# Reading an antibody interface with ribosomal protein uL23

A phenylalanine at the end of a helix, flanked by a leucine and a lysine, is the landmark of this site on uL23, a protein of the bacterial large ribosomal subunit. Both ends of the target chain lie nearby, and the binder is an antibody Fv. Nothing here is measured: every structure and outcome is a computed prediction.

Target sequence: MNRPVSEVLVAPVLSEKSVTMKDTQNRYTFKVCSAANKVDIKKAVETLFKVKVDKVRTMNFMGKMHKVGRYEGRRSDWKKAVVTVKAGQKIDLTDLPK

Starting design: VH: EVQLVESGGGLVQPGGSLRLSCAASGYTPIFYSMNWVRQAPGKGLEWVGDIIMIIGRTNYNQNFKDRFTISRDKSKNTAYLQMNSLRAEDTAVYYCARGELYYSGTQTLDYWGQGTLVTVSS VL: DIQMTQSPSSLSASVGDRVTITCRASESISEDYGNGLNWFQQKPGKAPKLLIYSVSKLQSGVPSRFSGSGSGTDFTLTISSLQPEDFATYYCHQGSIDSNAFGQGTKVEIK

A model of the two together, with the target as the first chain:
Amino acid sequence: MNRPVSEVLVAPVLSEKSVTMKDTQNRYTFKVCSAANKVDIKKAVETLFKVKVDKVRTMNFMGKMHKVGRYEGRRSDWKKAVVTVKAGQKIDLTDLPK
Amino acid sequence: EVQLVESGGGLVQPGGSLRLSCAASGYTPIFYSMNWVRQAPGKGLEWVGDIIMIIGRTNYNQNFKDRFTISRDKSKNTAYLQMNSLRAEDTAVYYCARGELYYSGTQTLDYWGQGTLVTVSS
Amino acid sequence: DIQMTQSPSSLSASVGDRVTITCRASESISEDYGNGLNWFQQKPGKAPKLLIYSVSKLQSGVPSRFSGSGSGTDFTLTISSLQPEDFATYYCHQGSIDSNAFGQGTKVEIK
């Protein structure tokens, strides 16, 4: 299904751990929509960054609990993806707005 | 609310230069493209080019030769159109438009600014 | 470059009429994940407004009297019952990251 990139990628993750993986393993970490599968994430990254993606690994996280009851009781679940880019290609994330 | 505001239009002599700005707000621009589209008085829409905001990659309409350059600021909230060696036929309203990007490489221009007028005359 | 040709260049119609505008691409538009074929409305002195995207999908806030169809090289915008506020110029557009082309426009006049 041809979907908007903006419905798949939510934000890059720029932690010390993710930057290390970028620099040493050519692996890039993104917060992604929980409904996105590995094929969606691969296509979105390849289209947006004009790179070839060798591997996508996803990890699901349960949203943190806040105000249980008649209010929305917890934040949305979220998903993280680690994307391995083809050797010799890079994604430049250093100047992203917060 | 998505807003796009063009600025920098005005009167310029043939052979001159002008830089247009497109300031984006109400969304996070990095996952979108920004497009420049112009419209000469009484004429149709003509695509000038685009920029993928996160990586700064640009594409241009072949008809503009190498006179126009699209760029963006470091924060990636503003796109620019640098126009050099301007001619009378470049007189137009210049719009910026947000491009929603799809996996296939297609895009839709879903939000537009109000436009800024560029007049090239002696 | 893909060229888009619209027909007619202009038309006059009465309120309530069914209006059909066609758009022809100089080469087939890819359908792998949907087409980059869009329709815009532009009123005098205003910026264009997206009506239809991906051939037939209605943009949010656009009245249901607007519809789009087509495939390959031939595409159609239909207004099922023309309203006074539909006086405008309509453009088809083939949109990709690498290349964008607009039709020359169709001016719709209401009598």
């Amino acid at each position: 299904m041809n979907r908007p990139v903006s419905e798949v990628l939510v934000a890059p993750v720029l932690s010390e751990k993710s930057v290390t993986m970028k620099d040493t393993q050519n692996r890039y970490t993104f917060k992604v929509c929980s409904a996105a599968n590995k094929v969606d994430i691969k296509k979105a990254v390849e289209t947006l960054f004009k790179v070839k993606v060798d591997k996508v690994r996803t990890m699901n996280f349960m949203g943190k609990m806040h105000k249980v009851g008649r209010y929305e009781g917890r934040r949305s679940d979220w998903k993280k993806a680690v994307v391995t880019v083809k050797a010799g290609q890079k994604i430049d994330l250093t100047d992203l707005p917060k | 609310e998505v807003q796009l505001v063009e600025s920098g239009g005005g009167l310029v002599q043939p052979g001159g230069s002008l830089r247009l700005s497109c300031a984006a707000s109400g969304y996070t621009p990095i996952f979108y493209s920004m497009n420049w589209v112009r419209q000469a008085p009484g004429k149709g829409l003509e695509w000038v080019g685009d920029i993928i905001m996160i990586i700064g990659r640009t594409n241009y309409n072949q008809n503009f030769k190498d006179r126009f350059t699209i760029s963006r600021d470091k924060s990636k909230n503003t796109a620019y159109l640098q126009m050099n060696s301007l001619r009378a036929e470049d007189t137009a309203v210049y719009y910026c438009a947000r491009g929603e990007l799809y996996y296939s490489g297609t895009q839709t221009l879903d939000y537009w600014g109000q436009g800024t007028l560029v007049t090239v005359s002696s | 470059d893909i060229q888009m040709t619209q027909s007619p260049s202009s038309l006059s119609a009465s309120v309530g009429d069914r209006v059909t505008i066609t758009c022809r691409a100089s080469e087939s538009i890819s359908e792998d994940y949907g087409n980059g074929l869009n329709w815009f409305q532009q009123k005098p002195g205003k910026a264009p407004k997206l009506l239809i995207y991906s051939v037939s999908k209605l943009q949010s806030g656009v009245p249901s009297r607007f519809s789009g169809s087509g495939s390959g090289t031939d595409f159609t915008l239909t207004i099922s019952s023309l309203q006074p506020e539909d006086f405008a110029t309509y453009y088809c557009h083939q949109g990709s990251i690498d290349s964008n082309a607009f039709g020359q426009g169709t001016k719709v006049e209401i009598k």

Numbering runs sequentially along each chain, not by an antibody convention. Each trial edits the template, the best design so far, and is compared with it.

## The target's N-terminus

Heavy-chain Y102, in CDR-H3, lies against target N2, R3 and P4, while light-chain Y33 touches target M1 and hydrogen-bonds to N2 and K43. Is the variant with Y102->D and Y33->A predicted to be a poorer binder than the template?

Yes, a poorer one. D102 only grazes the target, A33 has no lasting contact, and heavy-chain Y103 loses its backbone pairing with target R3. Removing two rings probably loosens the hold on this segment, though neither edit is isolated.

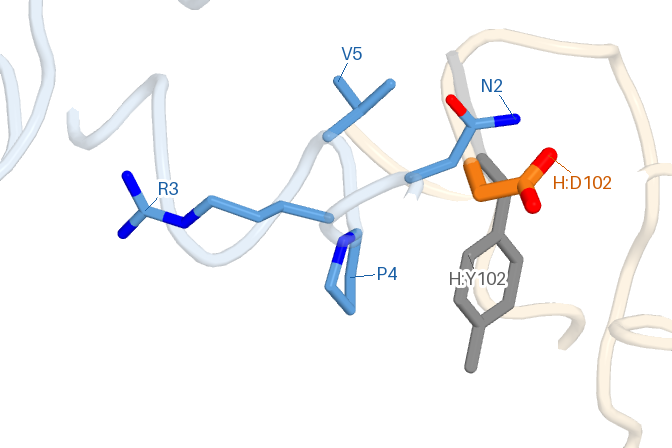
Heavy-chain Y102->D, with the old side chain gray, the new one orange, and target N2, R3, P4 and V5 blue. Only one of the repeated predictions is pictured each time, with dashes for its possible hydrogen bonds; the text follows the consensus of the predictions, so the two can differ.

Heavy-chain G105 brushes target T47, and light-chain Y33 meets target M1, N2 and K43. Does predicted binding get worse or better with G105->I and Y33->V?

Worse, most likely. I105 only skims target K50, V33 makes no steady contact, and heavy-chain Y103 loses its hydrogen bond to target D40. New framework contacts near the target's C-terminus apparently do not compensate.

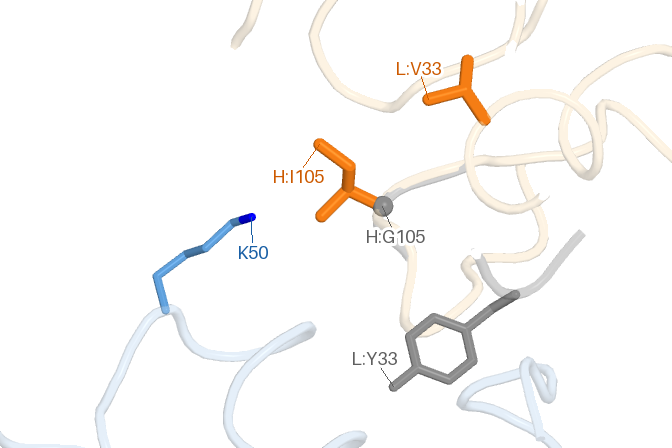
Light-chain Y33->V and heavy-chain G105->I with target K50, the old binder overlaid on the new pose.

## The hydrophobic patch and its borders

Heavy-chain I30, in CDR-H1, rests on target L96 and P97. Is modelled complex formation favoured or disfavoured by I30->N?

Favoured, and the edit joins the template. N30 merely grazes target P12, but heavy-chain F31 gains target V5, heavy-chain I54 gains target L93, and heavy-chain R57 hydrogen-bonds to the backbone of target L48. A polar residue here may let these others settle closer.

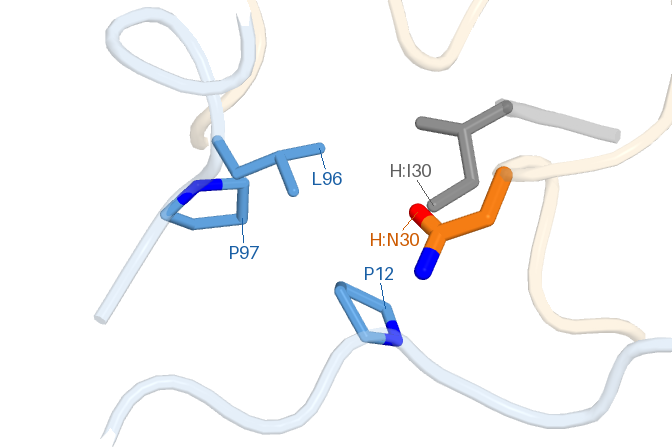
Heavy-chain I30->N near target P12, L96 and P97.

In CDR-H2, heavy-chain I52 contacts target L48, while heavy-chain M53 has no steady partner. Would you rate I52->L with M53->A as positive, negative or null for predicted affinity?

Positive, most likely, and both are carried forward. L52 still meets target L48 and A53 stays free, while light-chain I97 gains target T47 and L48. Different branching or reduced bulk may improve the fit against the helix, but the credit cannot be divided.

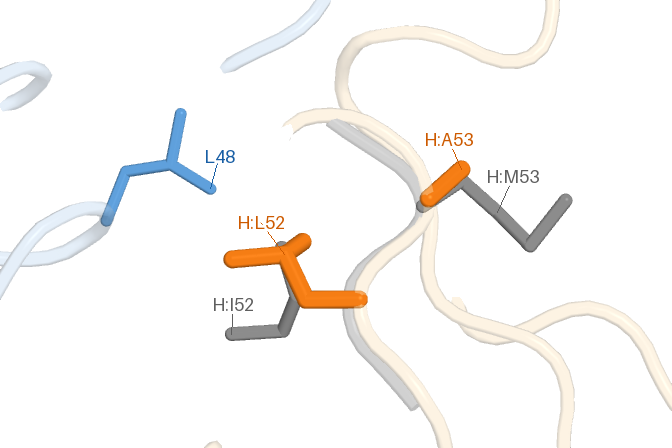
Heavy-chain I52->L and M53->A beside target L48.

Heavy-chain Y32 hydrogen-bonds to target S6, and heavy-chain I55 leans on target F49. Is the variant with Y32->W and I55->Y expected to bind more poorly than the template?

Yes, far more poorly. W32 touches target S6 without the hydrogen bond, and Y55 meets target F49 and D92. Heavy-chain R57 loses its bond to target L48, and light-chain I97 leaves the helix. The larger rings may hold the two surfaces apart.

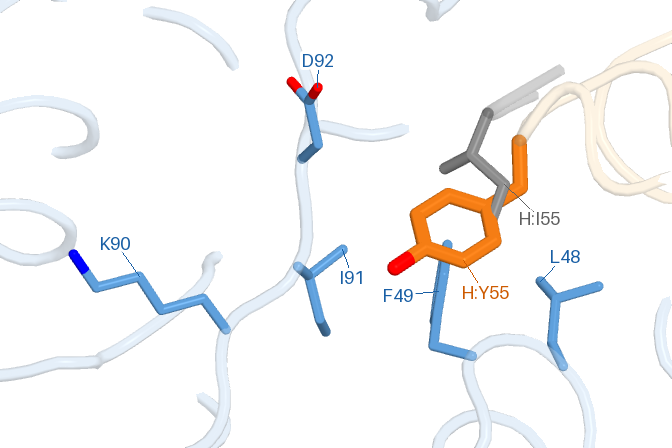
Heavy-chain I55->Y among target L48, F49 and D92.

Heavy-chain I54 touches target F49 and L96, while heavy-chain Y103 sits between the target's N-terminus and its helix residues D40, K43 and A44. Can you tell whether predicted binding gets worse or better with I54->F and Y103->H?

Most likely neither, so the template stands. F54 keeps both partners and adds target P12 and L48, although heavy-chain L52 loses the latter. H103 preserves the tyrosine's hydrogen bonds. Each replacement seems to do much the same job as before.

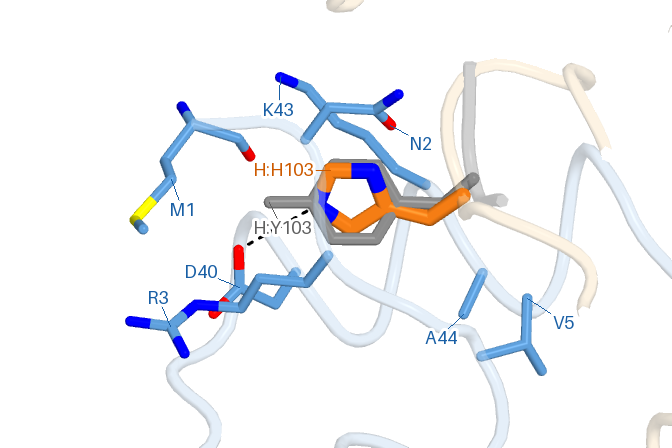
Heavy-chain Y103->H among target M1, R3, D40 and K43.

## The end of the helix

Heavy-chain R57 hydrogen-bonds to the backbone of target L48 and lies against target K50, despite their like charges. Is modelled complex formation favoured or disfavoured by R57->D?

Strongly disfavoured. D57 forms a salt bridge with target K50, but the backbone bond disappears, light-chain D98 loses its own bridge to that lysine, and light-chain I97 leaves the helix. Arginine's reach and ability to donate hydrogen bonds probably outweigh the charge repulsion.

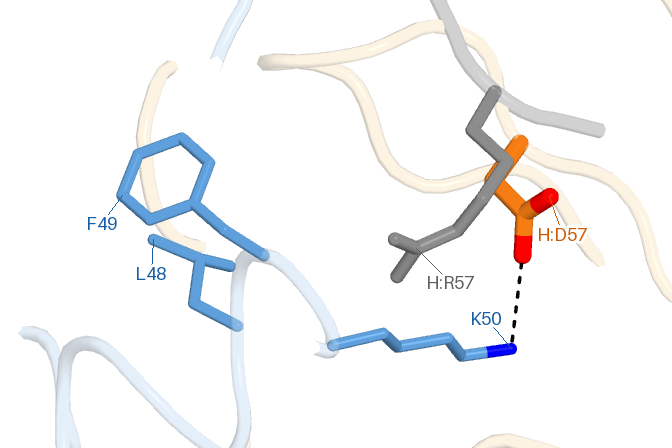
Heavy-chain R57->D beside target L48, F49 and K50.

Heavy-chain L52 touches target L48, and light-chain I97, in CDR-L3, covers target T47 and L48. Is L52->I with I97->S positive, negative or null for computed affinity?

Negative, most likely. I52 hardly reaches target L48, and S97 has no stable contact. The likely cost is lost hydrophobic cover on that leucine from both chains.

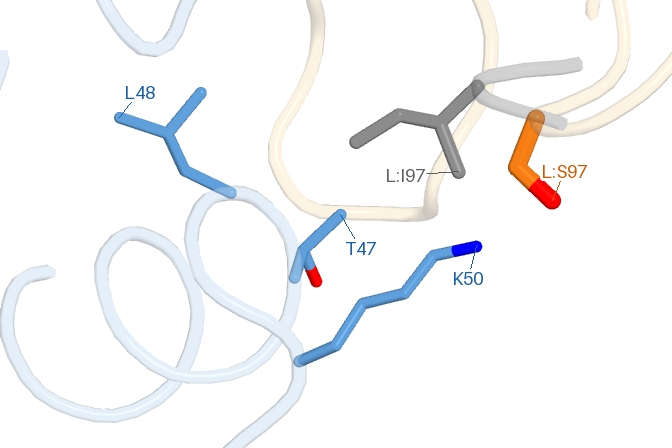
Light-chain I97->S near target T47, L48 and K50.

## CDR-H2 and CDR-H3

Heavy-chain L52 meets target L48, and heavy-chain Y102 lies along target N2, R3 and P4. Is the variant with L52->W and Y102->K a poorer predicted binder than the template?

Yes, it is. K102 keeps the same partners, but W52 only brushes target L48, and heavy-chain E100 loses its hydrogen bond to target S6. Tryptophan may fit badly, or flexible lysine may support the loop less well than a ring.

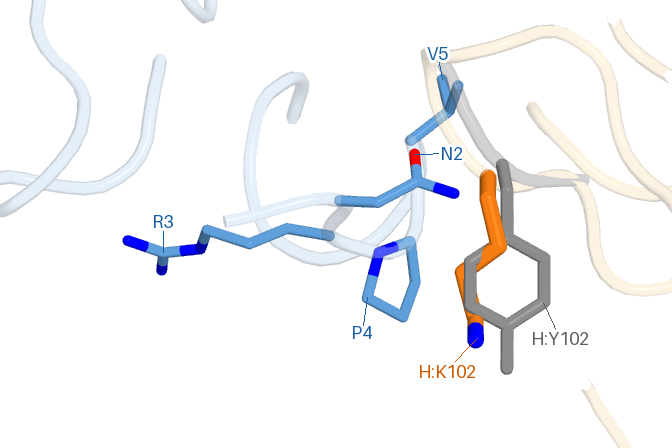
Heavy-chain Y102->K along target N2, R3, P4 and V5.

Heavy-chain I54 nestles against target F49 and L96. Is binding expected to get worse or better with I54->R?

Worse, most likely. R54 gives up both partners for target P97, and a new salt bridge between heavy-chain R72 and target D95 does not make up the difference. A charged side chain seems ill suited to this oily patch.

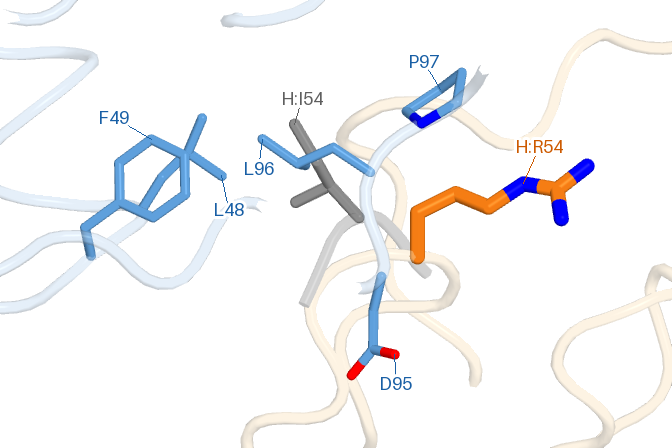
Heavy-chain I54->R near target F49, D95, L96 and P97.

Heavy-chain Y103 hydrogen-bonds to target M1, R3, D40 and T47 and also touches N2, V8, K43 and A44. Light-chain Y33 has no steady contact in the present template. Is modelled complex formation favoured or disfavoured by Y103->T with Y33->D?

Favoured, and both enter the template. T103 lets go of target V8 and D40 but adds hydrogen bonds to N2 and the R3 backbone, while D33 stays unengaged. A short hydroxyl side chain may suit the target's N-terminal backbone, though an indirect contribution from D33 cannot be excluded.

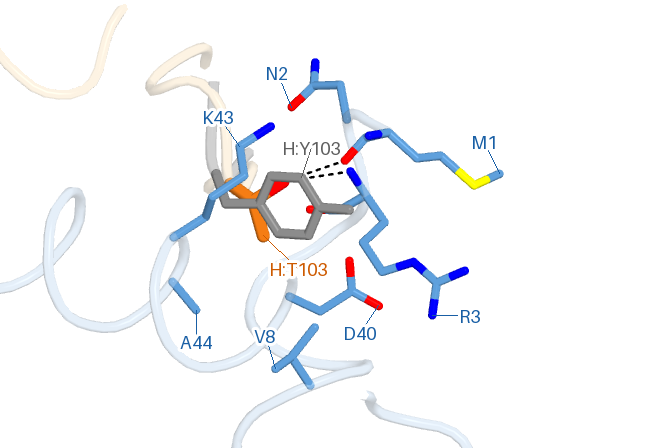
Heavy-chain Y103->T among target M1, N2, R3, D40 and K43.

Heavy-chain R57 still bonds to the backbone of target L48, alongside K50. How would you rate R57->E for predicted affinity: positive, negative or null?

Strongly negative, most likely. E57 touches target K50, but the pose shifts, and heavy-chain L52 and light-chain I97 both lose target L48. Like aspartate, glutamate cannot donate the backbone hydrogen bond, which probably helps position the binder.

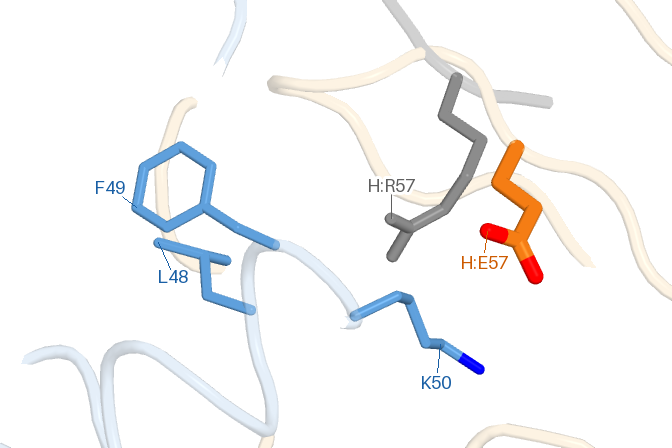
Heavy-chain R57->E beside target L48, F49 and K50.

Heavy-chain A53 skims target P97, and heavy-chain I55 rests on target F49. Is the variant with A53->V and I55->L computed to be a poorer binder than the template?

No, an equivalent one, and it is not kept. V53 has no lasting contact, and L55 retains target F49. Modest aliphatic changes appear to be tolerated here.

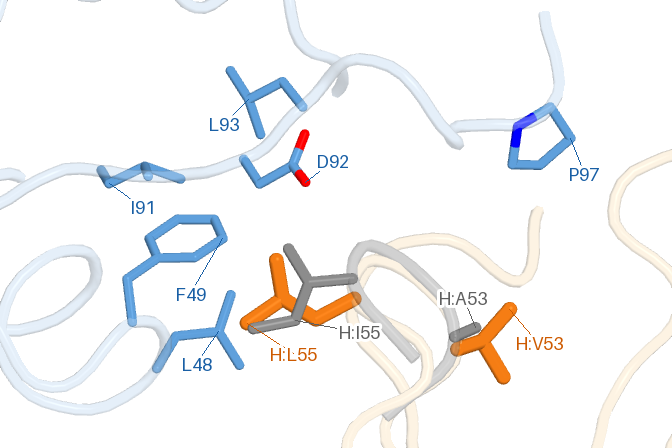
Heavy-chain A53->V and I55->L near target F49, L93 and P97.

Heavy-chain I54 now contacts target P12, F49, L93 and L96, while heavy-chain T103 bonds to target M1, N2, R3 and T47. Does modelled binding get worse or better with I54->L and T103->E?

Worse, most likely. L54 loses target L93, and E103 drops the bond to target M1 while bringing its negative charge close to target D40. Repulsion is a plausible cause, but looser packing may share the blame.

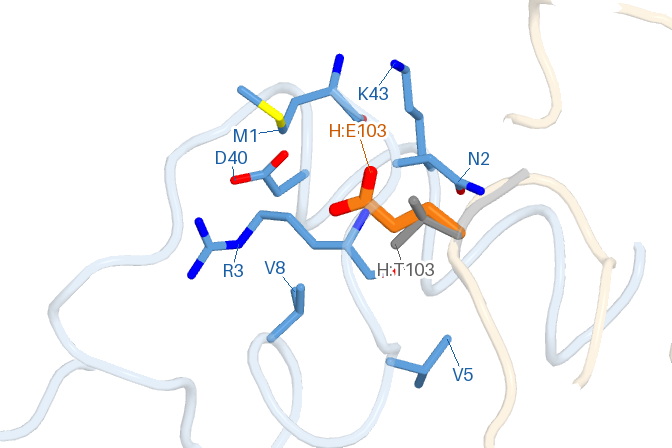
Heavy-chain T103->E among target M1, R3, V8, D40 and K43.

Heavy-chain I55 touches target F49, and heavy-chain Y102 covers target N2, R3 and P4. Is predicted complex formation favoured or disfavoured by I55->V with Y102->R?

Disfavoured. Both keep their partners, and R102 even adds a bond to the backbone of target N2, so their own contacts do not explain the result. The cost may be indirect, since hydrogen bonds from heavy-chain E100 to target S6 and from heavy-chain T103 to target N2 disappear.

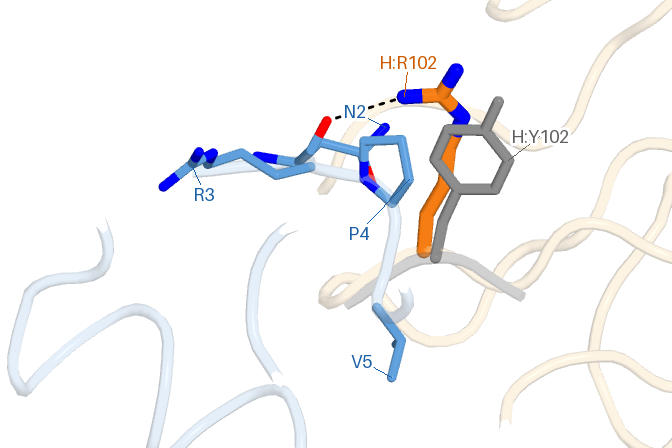
Heavy-chain Y102->R along target N2, R3, P4 and V5.

## CDR-H1 and the rim

Heavy-chain F31 spreads across target V5, L9, V10, A11, F30 and L48. Would you call F31->L positive, negative or null for expected affinity?

Null, most likely, and the template is unchanged. L31 retains only target V5, L9 and V10, which suggests that a smaller hydrophobic side chain suffices.

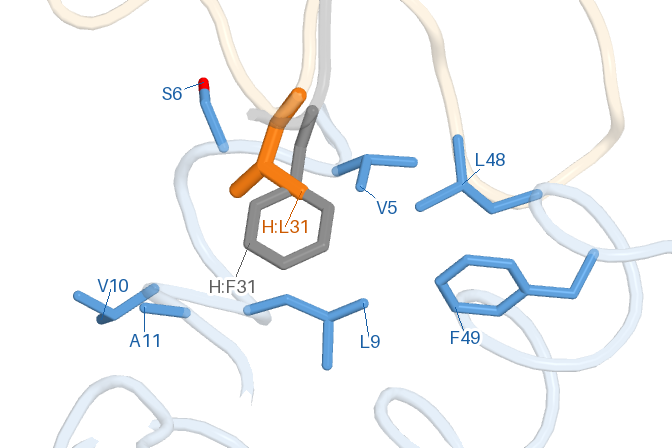
Heavy-chain F31->L among target V5, L9, V10, A11 and L48.

Heavy-chain N30 grazes target V10, A11, P12 and P97, and heavy-chain T106 hydrogen-bonds to target N2. Is the variant with N30->D and T106->V predicted to bind more poorly than the template?

No, about equally, so the template stays. D30 remains peripheral, V106 loses contact, and heavy-chain T103 also loses its bond to target N2. These bonds seem dispensable, perhaps because others still hold that asparagine.

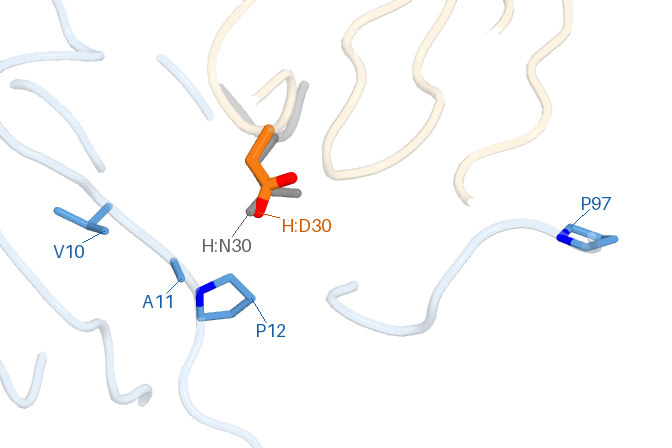
Heavy-chain N30->D near target V10, A11, P12 and P97.

## The whole interface

The best design carries heavy-chain I30->N, I52->L, M53->A and Y103->T with light-chain Y33->D, and is predicted to be far better than the start.

Final design: VH: EVQLVESGGGLVQPGGSLRLSCAASGYTPNFYSMNWVRQAPGKGLEWVGDILAIIGRTNYNQNFKDRFTISRDKSKNTAYLQMNSLRAEDTAVYYCARGELYTSGTQTLDYWGQGTLVTVSS VL: DIQMTQSPSSLSASVGDRVTITCRASESISEDDGNGLNWFQQKPGKAPKLLIYSVSKLQSGVPSRFSGSGSGTDFTLTISSLQPEDFATYYCHQGSIDSNAFGQGTKVEIK

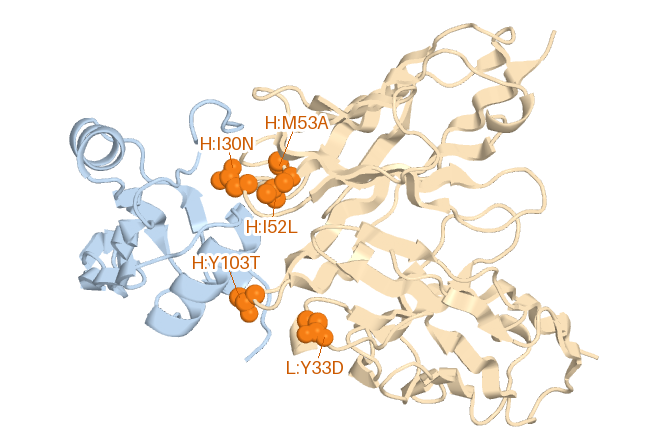
The final complex, with the target pale blue, the binder pale orange, and side chains that differ from the start as orange spheres.

The predictions favour hydrophobic cover over target L48, F49, L93 and L96, supplied by heavy-chain L52, I54 and I55 and light-chain I97. They also favour arginine at heavy-chain 57, bonded to the backbone of target L48, with light-chain D98 answering the charge of target K50.

Along the target's N-terminal segment, they favour backbone pairing with CDR-H3, tyrosine at heavy-chain 102, and an uncharged hydrogen-bond donor such as threonine at 103. Heavy-chain Y32 and E100 hold target S6, heavy-chain 31 accepts phenylalanine or leucine, and heavy-chain 30 does well with a small polar residue.

The clearest things to avoid are an acid at heavy-chain 57 and arginine at 54. Paired edits, whose effects cannot be separated, also argue against enlarging heavy-chain 32, 52 or 55 with bulky rings, placing a charge at heavy-chain 102 or an acid at 103, and shrinking light-chain 97 to serine.